Editing an antibody Fv against glutathione peroxidase

The target was glutathione peroxidase from Caldimonas brevitalea, possibly a single domain of it.

Target sequence: MPDRLSIDPKSPHHIAAVFQHEVAIRFNGKERFDVEEYCISEGWIRVPAGKTLDRKGKPLMIKLKGKVEASYK

Starting Fv, numbered sequentially along each chain: VH: EVQLVESGGGVVQPGGSLRLSCAVSGFTSSRYDLHWVRQAPGKGLDWVSLIRGDNGKTYYADSVKGRFTISRDSSKNSLYLQMNSLRTEDTALYYCAKEFGWPYSRGPKALNIWGQGTMVTVSS VL: DIQMTQSPSSLSASVGDRVTITCRASQSIDDDLNWYQQKPGKAPKLLIYVASTLNSGVPSRFSGSGSGTDFTLTISSLQPEDFATYYCQQSDSDTFTFGPGTKVDIK

Predicted complex (target, then binder):
């Protein structure tokens, strides 16, 4: 798994080949299903902040610090 | 390896019913948006239905609403299409397909993995 | 309902030609537009997603552009293996819609 990965196709961390596989993201030992970006070495995930929307109607994103594990299933 | 294998196609009379299956391997079907797409012989691609991985909501093309029902069984890792009140214009090769992305996340809504299709012929 | 059109419906071109296919949506779909290639007897293959991002394993001669309602697929130098039908597809709404397809034949 790459050290950093984003589902956003416009991100420099988007890697289309990875998304040919099922991916599991764990944060502090617990699988998360709302992760849009992660970094293992820096120890964070980026997730939607509840139902709050920005001025463009997109969910606000927050960065959560912790232990990140990523694997192919 | 990631695979989708459709089955259950056949020949039926107008007004009949048929249930298609899509056996999923290599990923957890309940976590991803899965689709049925059909193609009549010699014609283009025609989107039929989807079921969302995040909440299980279902969506249908207008041409099949009220007649077709998409569902899945997570214990069998399988997707289904129940087709009722079939018409001759439903004759097509039916594909199942998986959306791009990792589980439950917002991402590109593109169909990156397809099965081989199963043929449905509706004729009197 | 978002309706999709494609132009041309078919074309013939020689190996090495630059080929351009257009797709138009009945309302703005931002960049939520995908391109697929389908060869006879085969399932469709995703080429480009989100208007311009190449899928894994797609040759660099393929490119996509556009936003809003008008989109273009370009093959910079047509190869014999590019002989196929190409479909655009919108994914902006809760439902999906394919364009009618563009058949590319080799002269």
């Amino acid at each position: 798994m790459p050290d950093r990965l984003s589902i956003d196709p416009k991100s420099p961390h988007h890697i289309a080949a990875v998304f040919q596989h099922e991916v599991a993201i764990r944060f502090n030992g617990k699988e998360r299903f709302d992760v849009e970006e992660y970094c293992i070495s820096e120890g964070w995930i980026r997730v939607p902040a509840g139902k709050t929307l920005d001025r463009k109607g997109k969910p606000l994103m927050i960065k959560l610090k912790g232990k990140v594990e990523a694997s192919y299933k | 390896e990631v695979q989708l294998v459709e089955s259950g196609g056949g020949v039926v009379q107008p007004g009949g019913s048929l249930r298609l299956s899509c056996a999923v391997s290599g990923f957890t079907s309940s976590r991803y948006d899965l689709h049925w797409v059909r193609q009549a012989p010699g014609k283009g691609l025609d989107w039929v239905s989807l079921i969302r991985g995040d909440n299980g909501k279902t969506y249908y093309a207008d041409s099949v609403k009220g007649r077709f029902t998409i569902s899945r069984d997570s214990s069998k890792n399988s997707l289904y299409l129940q087709m009722n009140s079939l018409r001759t214009e439903d004759t097509a090769l039916y594909y199942c397909a998986k959306e791009f992305g990792w589980p439950y996340s917002r991402g590109p809504k593109a169909l990156n993995i397809w099965g081989q299709g199963t043929m449905v012929t509706v004729s009197s | 309902d978002i309706q999709m059109t494609q132009s041309p419906s078919s074309l013939s071109a020689s190996v090495g030609d630059r080929v351009t296919i257009t797709c138009r949506a009945s309302q703005s779909i931002d960049d939520d537009l995908n391109w697929y290639q389908q060869k006879p007897g085969k399932a469709p293959k995703l080429l480009i997603y989100v208007a311009s991002t190449l899928n894994s394993g797609v040759p660099s001669r393929f490119s996509g552009s556009g936003s809003g309602t008008d989109f273009t697929l370009t093959i910079s130098s047509l190869q014999p293996e590019d002989f196929a039908t190409y479909y655009c597809q919108q994914s902006d709404s809760d439902t999906f819609t394919f364009g009618p397809g563009t058949k590319v034949d080799i002269k």

All structures and binding outcomes here were computed, not measured.

1. Heavy-chain G101V replaced a CDR-H3 glycine that only grazed target I7 and F19. Against the target, this variant was predicted to perform on par with the parent sequence, here the starting design. Valine made no lasting contact, so a small branched side chain seemed tolerated but idle. The glycine stayed.

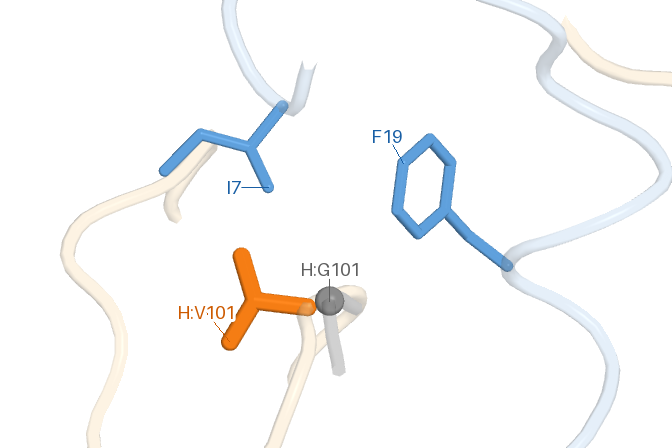
Heavy-chain G101V beside target I7 and F19, with the old side chain gray, the new one orange and target residues blue. Dashes in these pictures mark polar contacts in a single prediction; a bond that most other predictions lack is treated as absent in the text.

2. Light-chain Y49H changed a framework tyrosine that lay against target P9, H14 and A16 and hydrogen-bonded to H14. The edit was predicted to be detrimental to binding and was dropped. No reliable pose emerged, but the shorter histidine may have been unable to supply both the packing and the hydrogen bond.

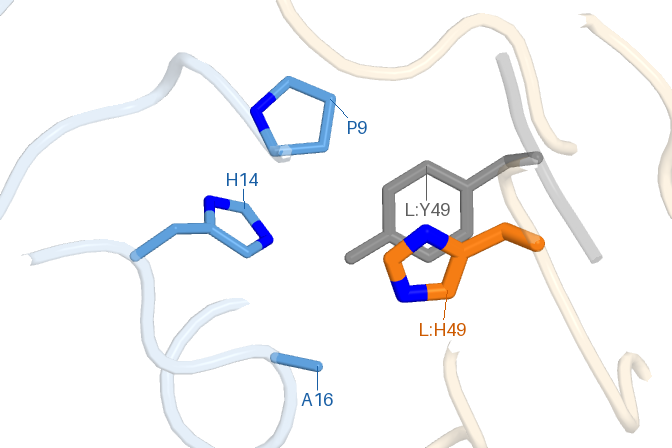
Light-chain Y49H with target P9, H14 and A16.

3. Heavy-chain R106S/G107A came with light-chain Y49F. R106 had rested on target E36 and P59, G107 had brushed I7, and Y49 had hydrogen-bonded to H14. The combination weakened predicted affinity and was discarded. The complex could not be placed confidently. Losing the tyrosine hydroxyl was one possible cause, though no edit was isolated.

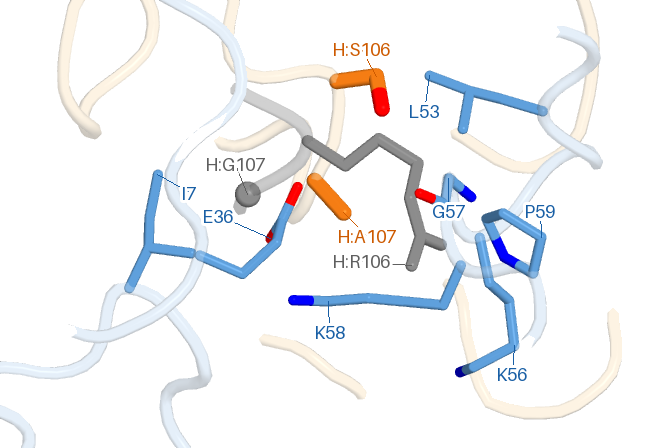
Heavy-chain R106S/G107A near target I7, E36 and P59.

4. Heavy-chain G101F returned to the glycine skimming target I7 and F19. This variant performed better than the parent sequence in the prediction and took its place. The pose shifted: F101 packed along target F19, Q20, H21 and E22 and formed a backbone-to-backbone hydrogen bond with F19, while heavy-chain Y32 gained a hydrogen bond to target E22. The ring probably covered surface that valine could not reach.

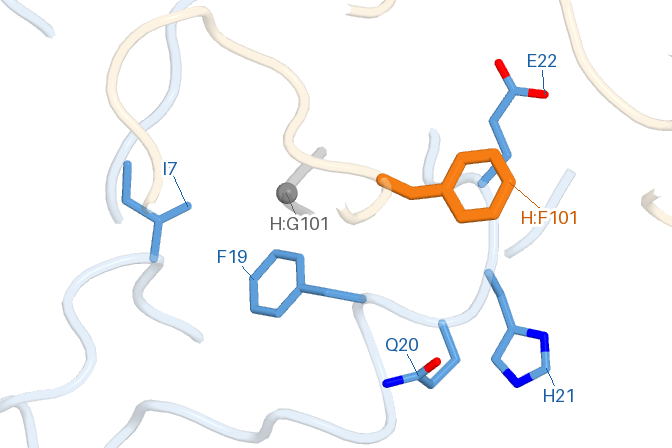
Heavy-chain G101F with target I7 and F19 through E22.

5. Heavy-chain F27Y added a hydroxyl to a CDR-H1 ring at the fringe of target E22. The edit was predicted to hurt binding, so F27 stayed. Y27 packed against that glutamate and heavy-chain T28 and S29 gained hydrogen bonds to it, but heavy-chain Y32 lost both its hydrogen bond and its packing there. The exchange was apparently a poor one.

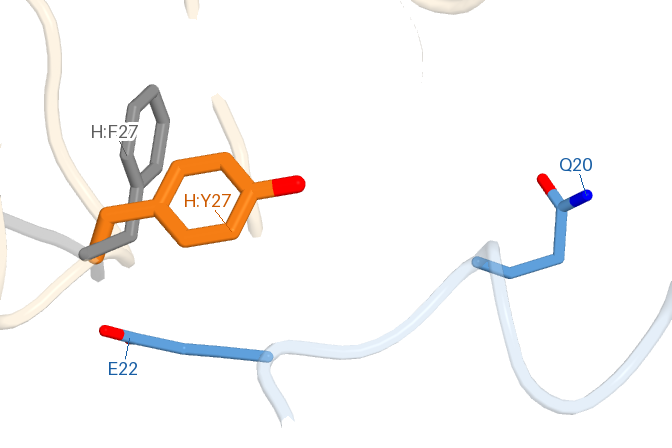
Heavy-chain F27Y near target Q20 and E22.

6. Light-chain N55Q lengthened a CDR-L2 side chain that hydrogen-bonded to target Q20. Predicted affinity weakened, and the edit was not kept. Glutamine preserved the bond, but packing was lost between light-chain Y49 and target A16, and between heavy-chain R106 and target E36. The extra methylene may have nudged the partners out of fit.

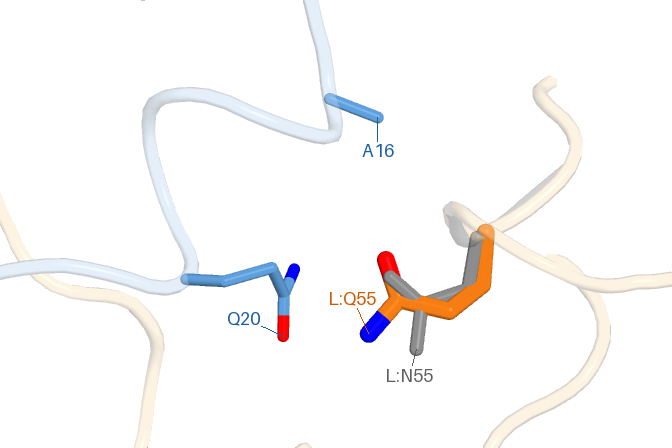
Light-chain N55Q with target A16 and Q20.

7. Heavy-chain G26F/F101Q/P103L changed a glycine just touching target E22, the ring lying along target F19 through E22, and a proline loosely contacting target I7 and F33 through V35. The variant was predicted to perform far worse than the parent sequence and was rejected. It had no trustworthy pose. Removing the ring was a plausible cause, as was disturbing loop shape by replacing glycine and proline.

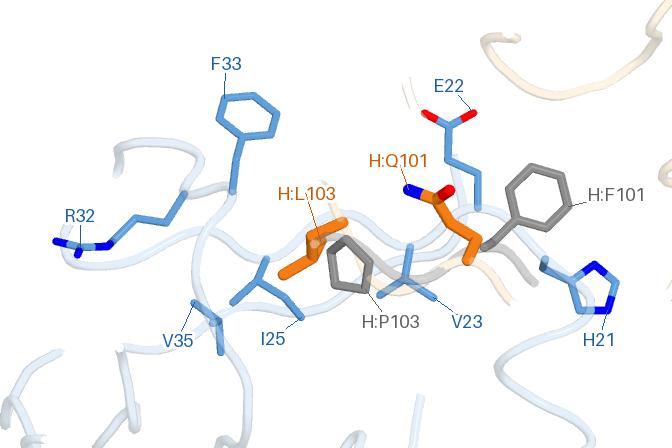
Heavy-chain F101Q/P103L near target H21, E22, V23, F33 and V35.

8. Heavy-chain F27D put an acid in place of the ring bordering target E22. This was predicted to be detrimental, and the parent sequence stood. D27 brought like charges together, and although heavy-chain S29 gained a hydrogen bond to target E22, heavy-chain Y32 again lost its hold. Repulsion may have contributed, but neutral tyrosine had also fared worse, suggesting that F27 helped position CDR-H1.

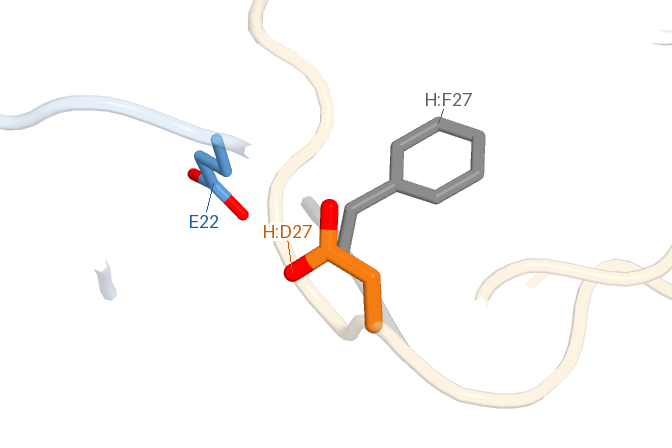
Heavy-chain F27D beside target E22.

9. Heavy-chain F101T shrank the side chain spanning target F19 through E22. The edit lowered predicted affinity and was set aside. Threonine hydrogen-bonded to the backbone of target F19 and H21 but packed only on H21, while heavy-chain W102 picked up target V23. These gains seemingly did not replace the ring's broad coverage.

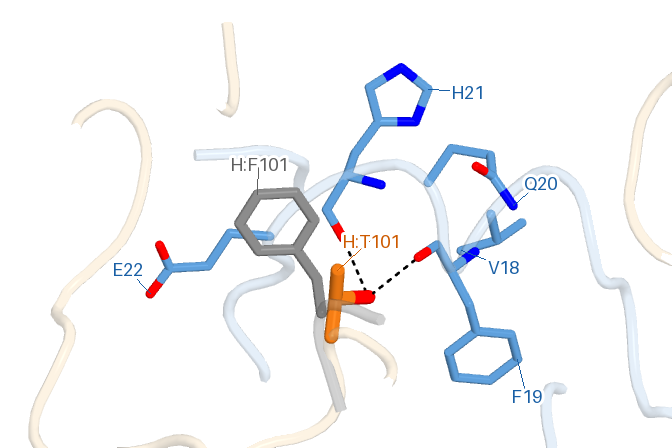
Heavy-chain F101T with target V18 through E22.

10. Heavy-chain F100W/Y104F/R106Y altered three CDR-H3 residues: F100 had sat on target F19 and Q20, Y104 on F33 and D34, and R106 on P59 and E36, with a salt bridge to the latter. The modelled variant performed worse than the parent sequence and was dropped. W100 kept the same partners, F104 moved onto target I7, D34, V35 and P48, and Y106 retained only P59. Losing target E36 may have outweighed the added hydrophobic packing, though the edits could not be separated.

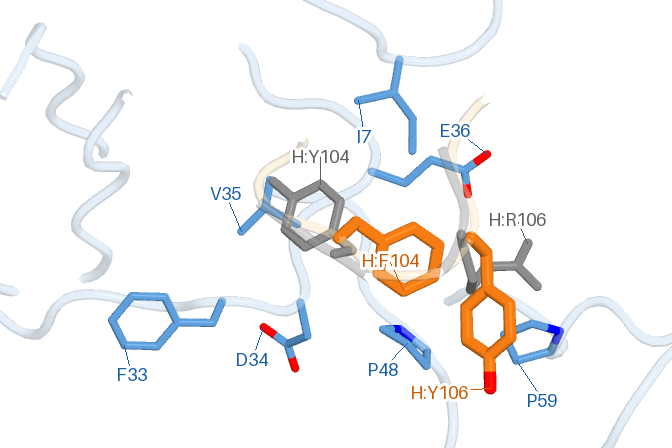
Heavy-chain Y104F/R106Y among target I7, F33 through E36, P48 and P59.

11. Heavy-chain Y32S replaced the CDR-H1 tyrosine that packed against and hydrogen-bonded to target E22. The edit was predicted to impair binding, so tyrosine remained. Serine made no stable contact. It still offered a hydroxyl, but was presumably too short to reach the glutamate.

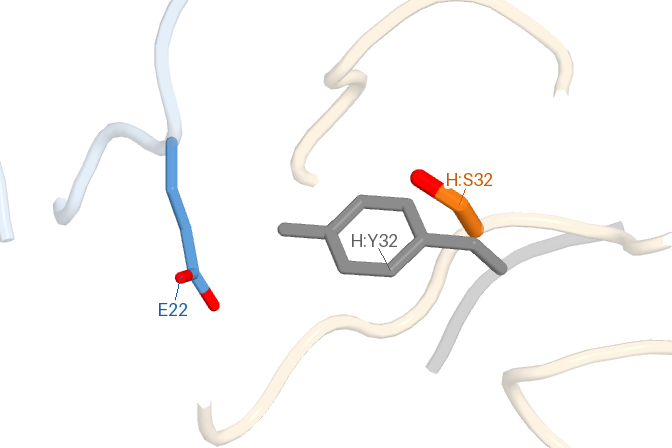
Heavy-chain Y32S with target E22.

12. Heavy-chain F101M swapped the ring along target F19 through E22 for a flexible hydrophobic chain. Computed affinity fell, and phenylalanine was retained. Methionine kept the same packing partners and the backbone hydrogen bond, so the contacts did not explain the loss. A flat, rigid ring may simply have fitted more snugly.

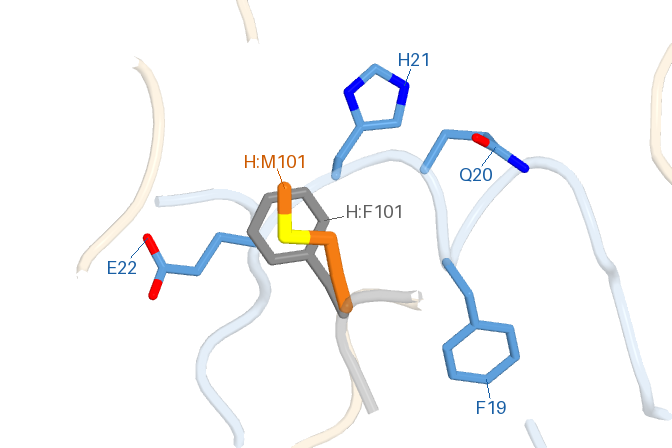
Heavy-chain F101M against target F19 through E22.

13. Heavy-chain F101R introduced a positive charge at that same site, beside target F19 through E22. This variant was predicted to perform far worse than the parent sequence and went no further. No dependable pose was found. Despite the nearby glutamate, the cost of partly burying a charged group may have been too high.

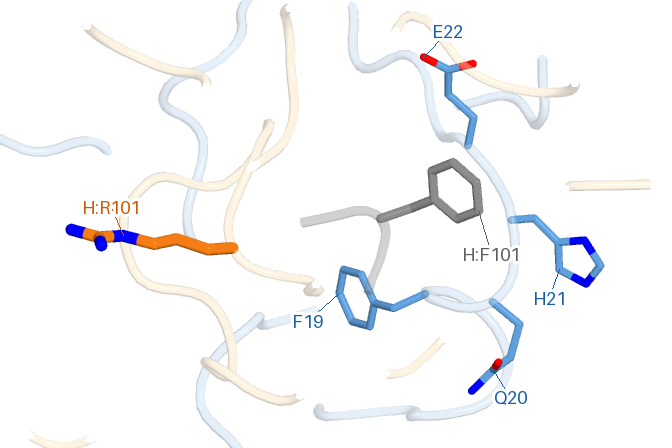
Heavy-chain F101R, laid onto the parent sequence's pose, with target F19 through E22.

14. Heavy-chain Y32N/W102V was combined with light-chain T53Y. Y32 had held target E22, W102 had nestled against target I7, H14 and F19, and T53 had touched target P9. The set was predicted to be strongly detrimental and was discarded. Its pose was uncertain. Removing two interface aromatics was a likely burden, but crowding by the new tyrosine could not be excluded.

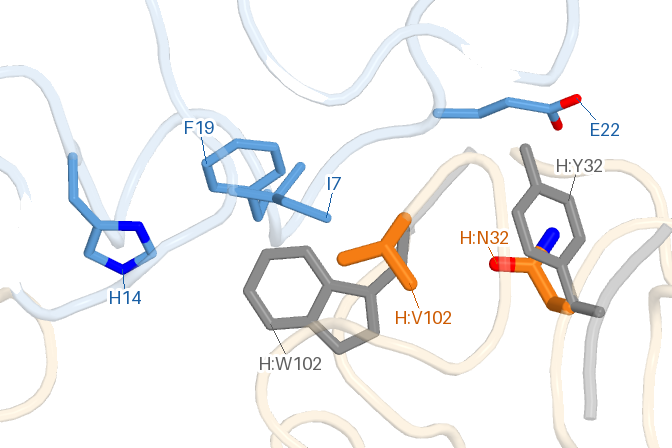
Heavy-chain Y32N/W102V with target I7, H14, F19 and E22.

15. Heavy-chain R31Y replaced a CDR-H1 arginine that leaned on target F33 and sat near the like charge of target K73. Predicted affinity weakened, so R31 stayed. Tyrosine still packed on F33, and heavy-chain W102 gained contact with target V23. With the like-charge pairing also gone, the contacts gave no clear reason for the decline.

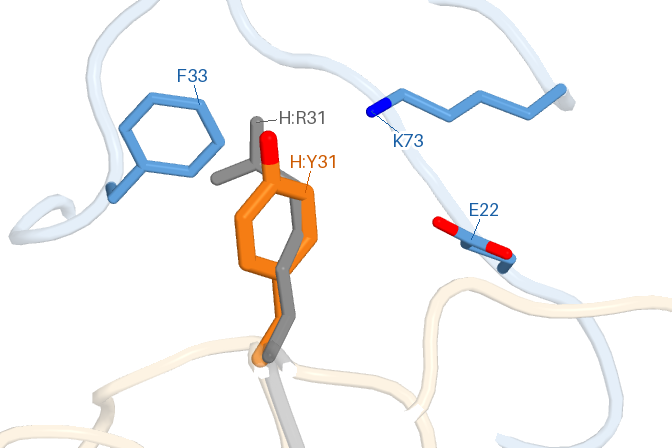
Heavy-chain R31Y near target E22, F33 and K73.

16. Heavy-chain F100H/P103Y/N112D changed the ring on target F19 and Q20, the proline skirting target I7 and F33 through V35, and an asparagine hydrogen-bonded to target Q20. The variant performed far worse than the parent sequence in the prediction and was rejected. It lacked a credible pose. A bulky tyrosine replacing proline might have distorted CDR-H3, but any of the edits could have contributed.

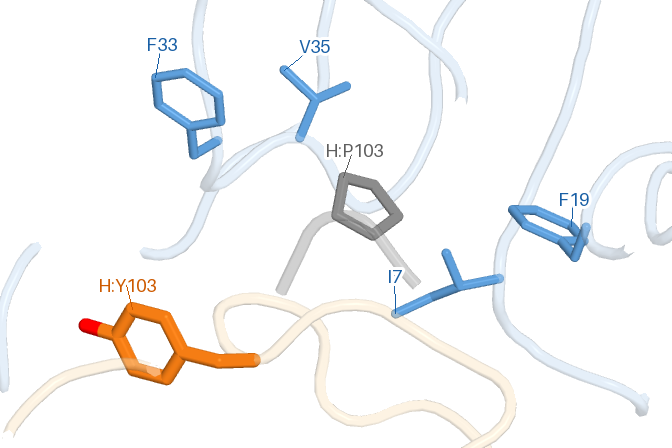
Heavy-chain P103Y, laid onto the parent sequence's pose, with target I7, F19, F33 and V35.

17. Heavy-chain T28S/F100Y/P103Q altered a threonine grazing target E22, the ring on target F19 and Q20, and the same loosely contacting proline. These edits were predicted to harm binding and were not kept. S28 made no persistent contact and Q103 packed on target F33. Y100 kept target F19 but lost Q20, and heavy-chain N112 lost its hydrogen bond to Q20 too. Loosening there, or losing the proline's constraint, may have been responsible.

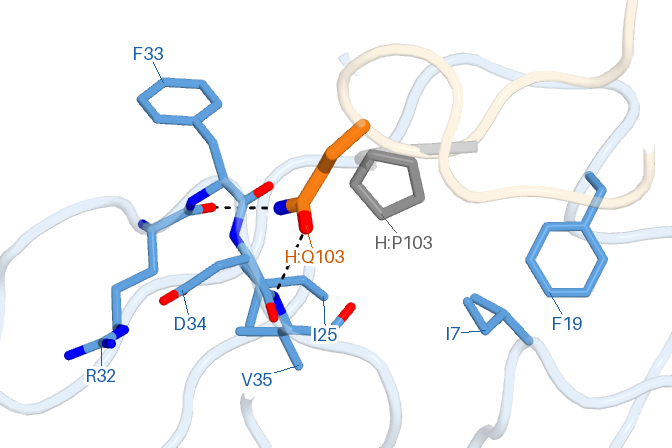
Heavy-chain P103Q near target I7, F19, I25 and R32 through V35.

18. Heavy-chain F100Q/Y104S/R106S replaced F100 on target F19 and Q20, Y104 on target F33 and D34, and R106, which touched target P59 and salt-bridged to E36. Predicted affinity improved greatly, and this variant became the parent sequence. Q100 kept target F19, S104 packed on I7 and E36, and S106 touched D8 while hydrogen-bonding to E36 through both backbone and side chain. Heavy-chain T28 gained hydrogen bonds to target E22, and heavy-chain R31 to the backbone of target V23. These apparently outweighed the loss of the hydrogen bonds from heavy-chain Y32 and F101. Smaller side chains probably let CDR-H3 settle closer, but no edit could take sole credit, and R106S had also appeared in the poorer variant 3.

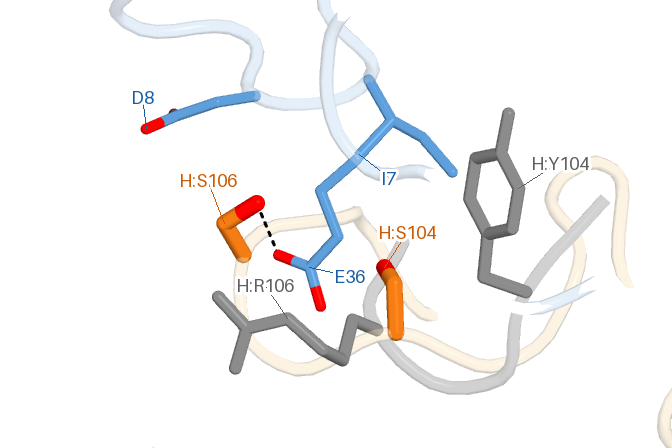
Heavy-chain Y104S/R106S, with the old binder laid onto the new pose, beside target I7, D8 and E36.

The best design overall carried heavy-chain F100Q/G101F/Y104S/R106S with an unchanged light chain. It had a confidently modelled interface and was predicted to bind far better than the start.

Final sequence: VH: EVQLVESGGGVVQPGGSLRLSCAVSGFTSSRYDLHWVRQAPGKGLDWVSLIRGDNGKTYYADSVKGRFTISRDSSKNSLYLQMNSLRTEDTALYYCAKEQFWPSSSGPKALNIWGQGTMVTVSS VL: DIQMTQSPSSLSASVGDRVTITCRASQSIDDDLNWYQQKPGKAPKLLIYVASTLNSGVPSRFSGSGSGTDFTLTISSLQPEDFATYYCQQSDSDTFTFGPGTKVDIK

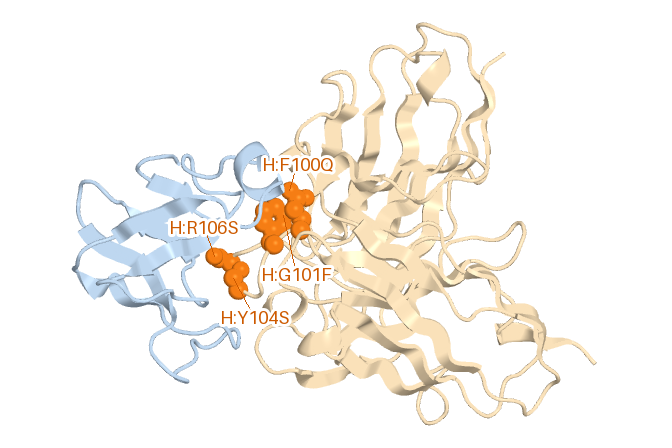
The whole final complex, with the target pale blue, the binder pale orange and side chains differing from the start as orange spheres.

The predictions favored aromatic packing around target I7 and F19. In the final pose, heavy-chain F101 covered those residues and H14, while heavy-chain W102 also reached target V23 and I25. At target E36 they favored small hydrogen-bonding residues, with heavy-chain S105 and S106 engaging the carboxylate and S104 packed alongside, in a loop that also carried Q100. Target E22 was held by heavy-chain T28 hydrogen bonds, an R31 salt bridge and Y32 packing.

On the light chain, the favored design kept the Y49 hydroxyl for target H14, the short N55 amide for target Q20, the D31 acid for target K10, and compact V50 and T53 against target P9.

The predictions argued against polar, charged or flexible replacements for heavy-chain F101, shortening heavy-chain Y32, and putting tyrosine or aspartate at heavy-chain 27. Heavy-chain P103 also looked best left alone, although it was only ever changed alongside other edits.